Client: My target is a cupin type-2 domain-containing protein from Chloroflexota: METMVYPGWRELVTFSTEGPQPQGLLDAEGLKVVVAGLLPGQSIPPHPESLGIFHILEGKGWMTVAGERLAIEAGATVIVPGGVARGLEAQTQLAFMATRVAA

My starting nanobody, numbered sequentially, is: QVQLAETGGGLVQPGGARTLSCAASESLFNVSIVGWYRQAPGKPRELVAEITWDGWEKYGDSLKGRFTISRDNAANTVNLQMNNLAPEDTALYYCNAVLWIRGEDYHYWGQGTQVTVSS

A model of the two together, with the target as the first chain:
């Protein structure tokens, strides 16, 4: 694996009326990094997934983690253990980076 | 409610390739886990491949490498590329979308598209 440098997230994130359009930054065995955006009112319904690390880059909204609705905003980092259901809900335009790690 | 349409089935020669496509008109498709399953006559339905909203892939046993799932959220489609097909790949292939609602997975199924590999 070689060093990779990406432009700033604003050039990578796409906002779409069709929902999230994730842009992959890394797709390796057991590790995936994407950036994605949600328009106001869009959501990703909760579902159990592998360990997830979420960095909120812009906006405000909520993450639902294990059934609890947690307020989030730009600057927040949320770490969700594997097997724990998590989802996102945008109050404003919301941009985030998500890292997924296999168990 | 998610309605799914499969295309791309048909008759193919052994060793051939085929791409199946699953499409939906609803935006929930782009945030669901989408998968392909298959069922041959007299056999249980089995997972072929599935892909999450952010592109995490899983494959049925021994299918990785020959079969590749991909997702295009701009087009609201999920595709299954099948290579090096053999008669044992003959089956009805179903698209499936999964949403987790109140602690349970809810599955939405298409009608299926037949892939037949001549012997």
């Amino acid at each position: 694996m070689e060093t990779m440098v990406y432009p700033g997230w604003r050039e990578l994130v796409t906002f779409s009326t069709e929902g999230p359009q994730p842009q992959g930054l890394l797709d390796a065995e057991g590790l995936k990094v994407v950036v994605a955006g949600l328009l106001p009112g869009q959501s990703i319904p909760p579902h159990p997934e592998s360990l997830g690390i979420f960095h909120i880059l812009e906006g405000k909204g909520w993450m639902t983690v294990a059934g609890e609705r947690l307020a989030i905003e730009a600057g927040a980092t949320v770490i969700v253990p594997g097997g724990v259901a998590r989802g996102l809900e945008a109050q404003t335009q919301l941009a985030f980076m998500a890292t997924r790690v296999a168990a | 409610q998610v309605q799914l349409a499969e295309t791309g089935g048909g008759l193919v020669q052994p060793g051939g390739a085929r791409t199946l496509s699953c499409a939906a008109s609803e935006s929930l498709f782009n945030v669901s886990i989408v998968g392909w399953y298959r069922q041959a006559p007299g056999k249980p339905r089995e997972l072929v491949a599935e892909i999450t909203w952010d592109g995490w892939e899983k494959y049925g046993d021994s299918l990785k490498g020959r079969f590749t799932i991909s997702r295009d959220n701009a087009a609201n489609t999920v595709n299954l590329q099948m290579n090096n097909l053999a008669p044992e790949d003959t089956a009805l292939y179903y698209c499936n979308a999964v949403l987790w609602i109140r602690g349970e997975d809810y599955h939405y199924w298409g009608q299926g598209t037949q892939v037949t590999v001549s012997s």

How does it sit?

Consultant: Its CDR1 and CDR3 meet the target's loops around P20 and H47, while CDR2 lies against strands near V34 and R100. These structures and binding effects are model predictions, so experiments could disagree.

Client: Take D54E, W56Y and D105G together. The binder's D54 touches target V34 and salt-bridges R100, W56 covers G30, L31, K32, R100 and A102, and D105 hydrogen-bonds to H47. Is binding more or less avid?

Consultant: Far less avid, by prediction, with no reliable pose. Three contacting side chains change, so none can be singled out.

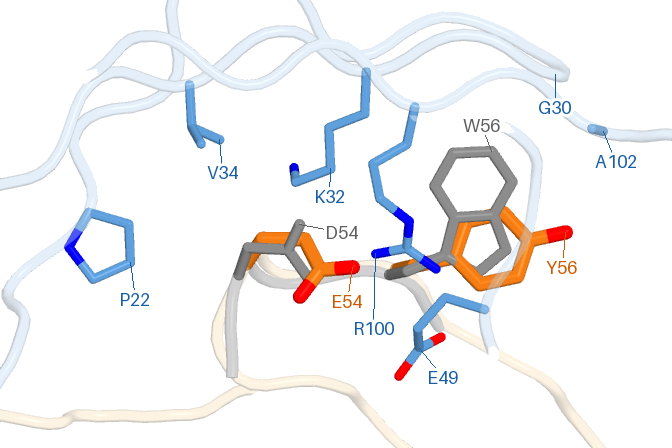
D54E and W56Y near target K32, V34 and R100, with old side chains gray, new ones orange and target residues blue. Here and below, any dashes link polar atoms that lie close in one sampled model; the text counts only contacts that most of the models share.

Client: Are N30K, I33L and D105N beneficial? N30 hydrogen-bonds to target E18's backbone, while I33 and D105 meet H47.

Consultant: No, they are modelled as severely detrimental, leaving placement uncertain. Disturbing two partners of H47 may contribute.

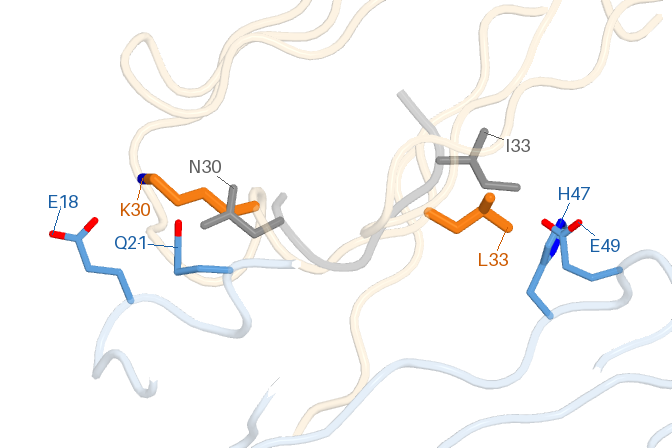
N30K and I33L with target E18, Q21 and H47.

Client: Is I33S alone favourable or unfavourable? The isoleucine rests against target H47.

Consultant: Strongly unfavourable in the prediction, with no convincing complex. Small, polar serine probably cannot cover the histidine ring as isoleucine does.

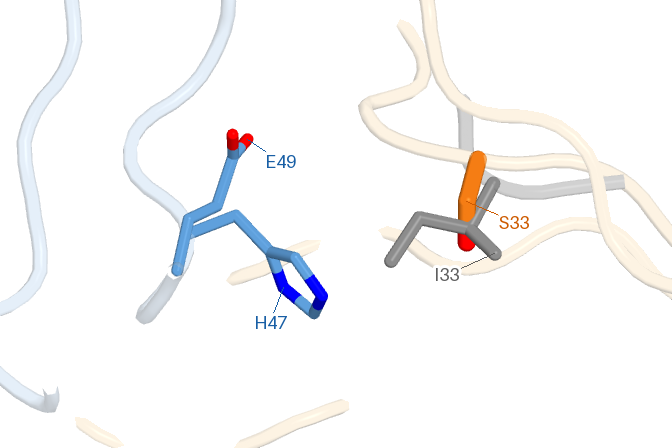
I33S beside target H47 and E49.

Client: Should I worry about S27K, N30D and I33K? S27 grazes target E18, N30 bonds to its backbone, and I33 contacts H47.

Consultant: Yes, binding is predicted to worsen. K27 gains a salt bridge with E18, but D30 trades the hydrogen bond for contact with P20, and K33 only brushes H47. Those losses may outweigh the new charge pair.

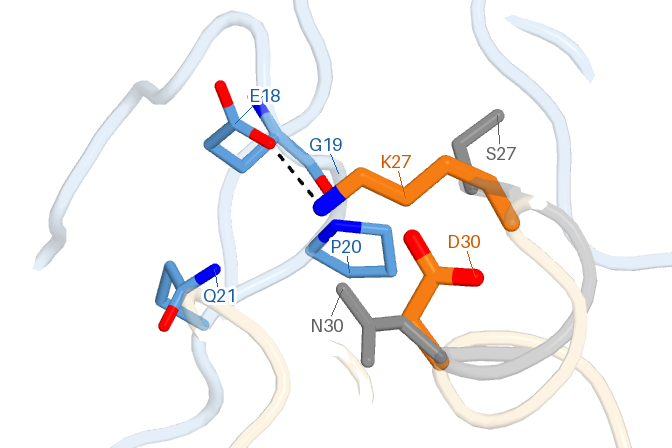
S27K and N30D near target E18 and P20.

Client: G55 hardly reaches target K32. Does G55K bind more or less avidly?

Consultant: Much less avidly, the model suggests, and no dependable pose emerges. A positive charge may be unwelcome beside K32.

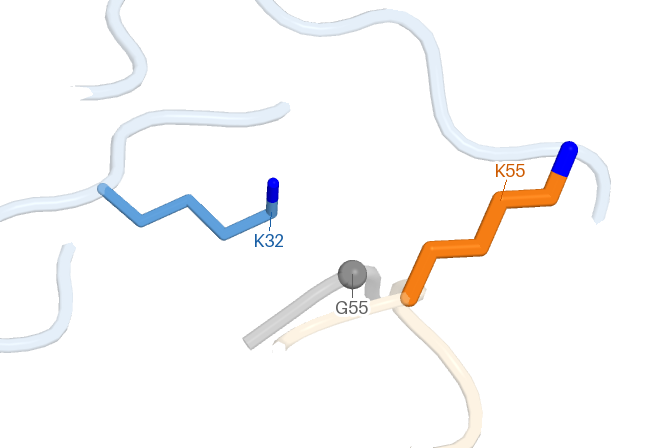
G55K beside target K32.

Client: Does D54E help by itself? The aspartate meets target V34 and R100.

Consultant: No, it is computed to be very harmful, with no trustworthy pose. The charge is unchanged, so the extra methylene probably spoils the fit around the salt bridge.

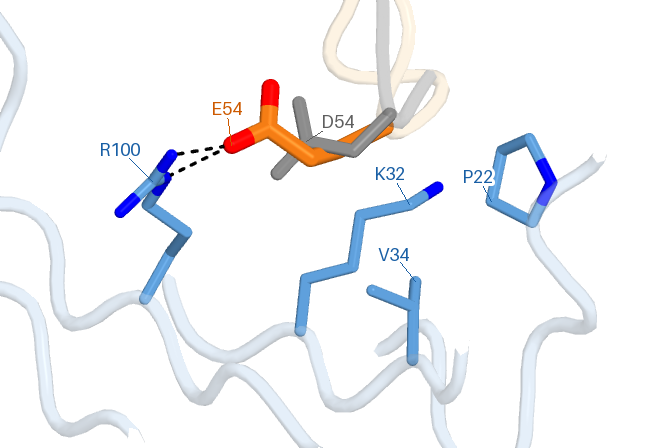
D54E with target K32, V34 and R100.

Client: How do you rate G55M, W100S and D105Q? G55 skims target K32, W100 lies against P46, H47, P48 and A85, and D105 bonds to H47.

Consultant: Highly unfavourable for predicted binding, with the pose unresolved. Losing tryptophan's broad surface is one plausible cause, though it isn't isolated.

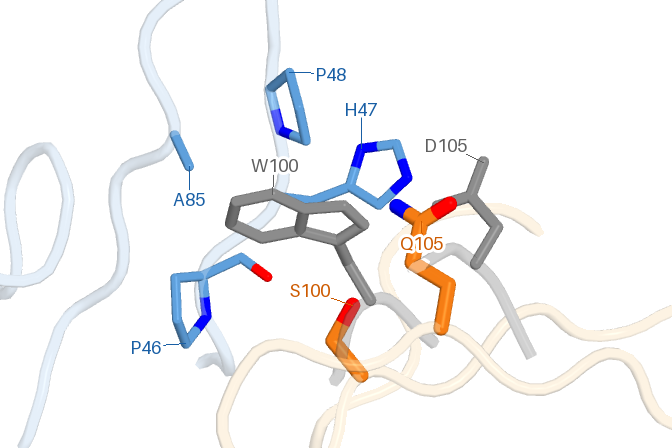
W100S and D105Q with target P46, H47, P48 and A85.

Client: Might D105S wreck binding, given the aspartate's hydrogen bond to target H47?

Consultant: Yes, expect a steep decline; the model finds no firm placement. Shorter, uncharged serine probably cannot stand in for the carboxylate.

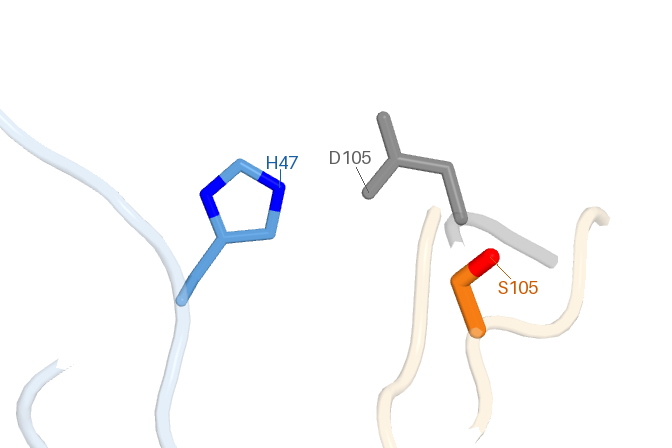
D105S beside target H47.

Client: N30Y replaces the asparagine bonded to target E18's backbone. Tighter or weaker?

Consultant: Far weaker, as predicted, and without a credible pose. A bulky, rigid ring may fit poorly against this loop.

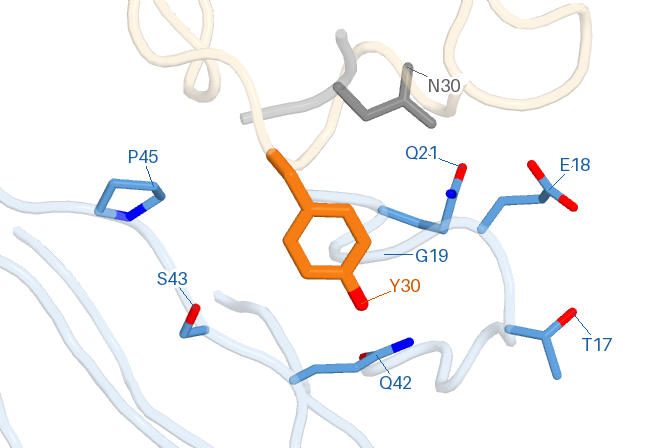
N30Y near target E18, G19, Q21 and P45.

Client: Is S27L beneficial? That serine just brushes target E18.

Consultant: Yes, it is predicted to help, so it enters the baseline, the best design so far. L27 makes no persistent target contact, so the contacts don't explain the gain.

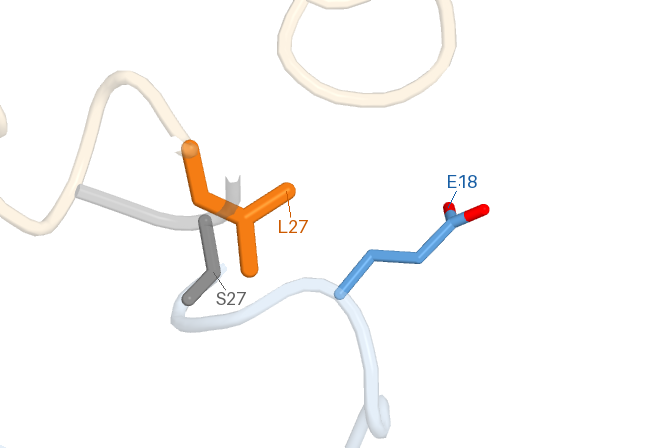
S27L with target E18.

Client: On that baseline, F29 lies along target E18, G19 and P20, S32 bonds to P46's backbone and touches H47, and W100 covers P46 through P48 and A85. Are F29S, S32T and W100D favourable?

Consultant: Markedly unfavourable, computationally, with no settled pose. Aspartate seems a poor match for those prolines, but the three effects cannot be separated.

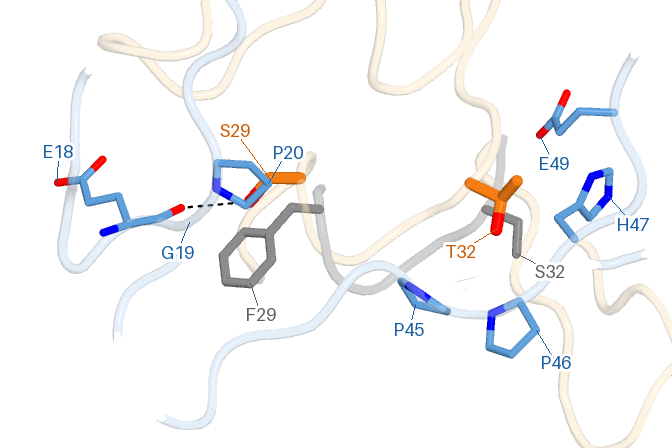
F29S and S32T near target P20, P46 and H47.

Client: Should G55L worry me? The glycine still scarcely meets target K32.

Consultant: No, it is predicted to enhance binding, and it joins the baseline. L55 nestles against target P22, and its backbone hydrogen-bonds to K32. Leucine plausibly supplies nonpolar contact without lysine's charge.

Neighbours adjust too. The binder's L27 reaches E18, A74 bonds to Q21, and E57 approaches the like-charged D27. Meanwhile W53 leaves P22, D54 leaves V34, and T52 loses a hydrogen bond to R100.

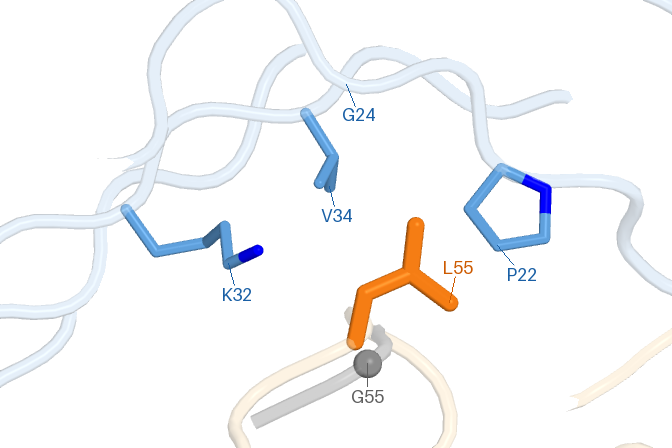
G55L with target P22, K32 and V34.

Client: Next come V31S, W100N and D105H. V31 touches target P20, I44 and P45, while W100 and D105 engage the H47 loop. More or less avid than the baseline?

Consultant: Far less, the model indicates, with no clear placement. Two hydrophobic side chains and a carboxylate disappear, and any could matter.

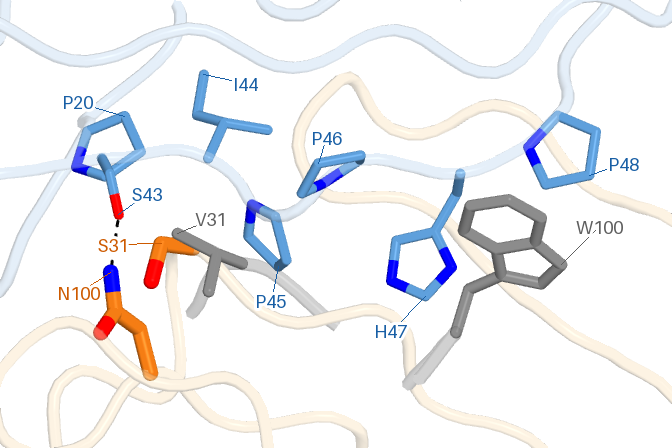
V31S and W100N near target P20, I44, P45 and H47.

Client: Is there any benefit in I33A, L55G and W100Y? I33 contacts target H47, L55 meets P22 and K32, and W100 spans P46 through P48 and A85.

Consultant: No, the predicted loss is large. Y100 keeps tryptophan's partners, but A33 loses H47 and G55 merely grazes K32. The binder's W53 shifts from V34 and A98 toward P20, P22 and A36. Lost packing at 33 and 55 is the likelier cause, though tyrosine isn't cleared.

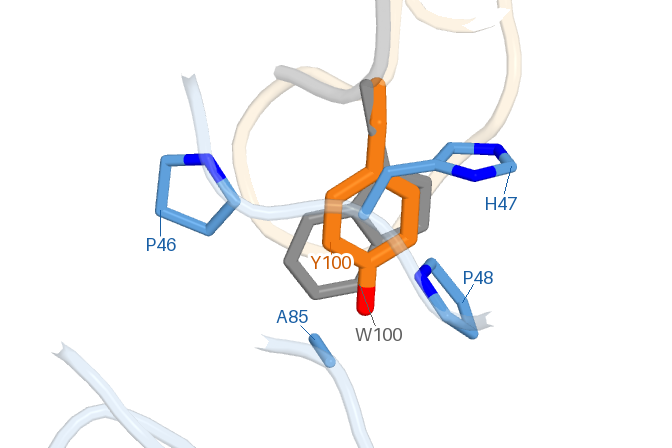
W100Y with target P46, H47, P48 and A85.

Client: Is N30R favourable or unfavourable? N30 still bonds to target E18's backbone.

Consultant: Neither; it looks neutral in the model, and the baseline stays. R30 gives up that bond and lightly touches P45, while L27 loses E18. The bond therefore seems dispensable here, and flexible arginine may find room where tyrosine cannot.

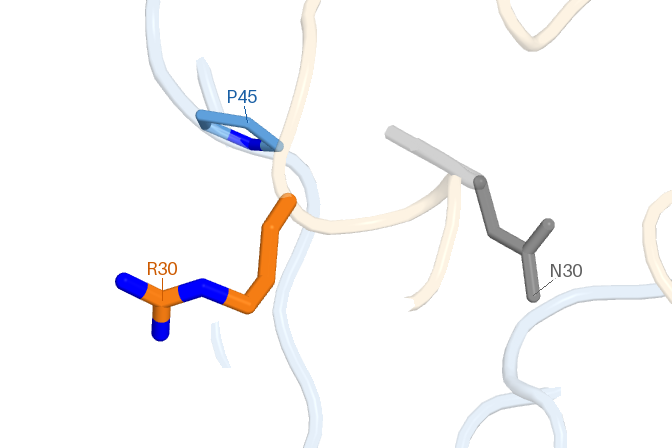
N30R beside target P45.

Client: Could F29S, N30R and S32N together damage binding? In this baseline, F29 and S32 have no lasting target contacts, and N30 bonds to E18.

Consultant: No, binding is expected to improve, and all three are kept. S29 touches target P20, R30 skims P45, and N32 hydrogen-bonds to the backbone of P45 and P46 while contacting H47. The binder's T52 regains R100. Asparagine's amide suits exposed backbone, but this step cannot apportion credit.

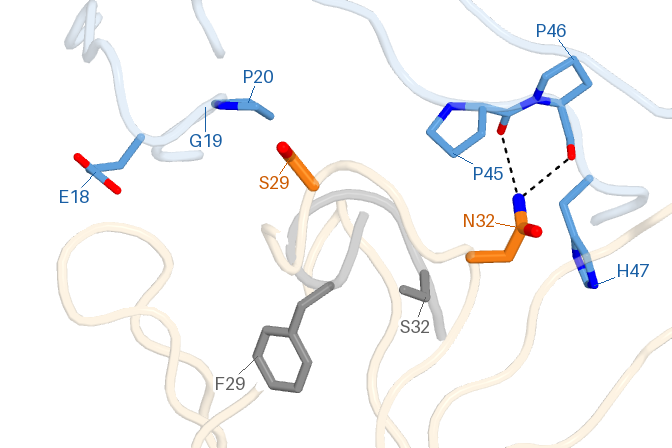
F29S and S32N with target P20, P45, P46 and H47.

Client: Which design is best overall?

Consultant: The one carrying S27L, F29S, N30R, S32N and G55L, with a confidently modelled interface and far better predicted binding than the start: QVQLAETGGGLVQPGGARTLSCAASELLSRVNIVGWYRQAPGKPRELVAEITWDLWEKYGDSLKGRFTISRDNAANTVNLQMNNLAPEDTALYYCNAVLWIRGEDYHYWGQGTQVTVSS

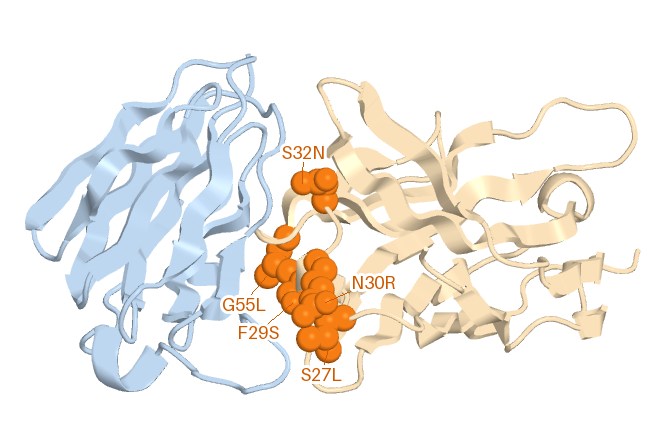
The final complex, target pale blue and binder pale orange, with side chains that differ from the start as orange spheres.

Client: So what does this target want?

Consultant: Around its H47 loop, the predictions favor isoleucine at binder position 33 and aspartate at 105. They also support an aromatic at 100 and asparagine at 32, though those are varied only in combinations.

On the strands, they favor the short D54 against target R100 and nonpolar L55 against P22. The binder's W53 covers V34, I44, F96 and A98, and W56 covers the K32 region, but neither is tested alone. L27 helps for unclear reasons.

They argue against serine at 33 or 105, glutamate at 54, lysine at 55 and tyrosine at 30. Even keeping a charge or adding a salt bridge may not make up for a poorer fit.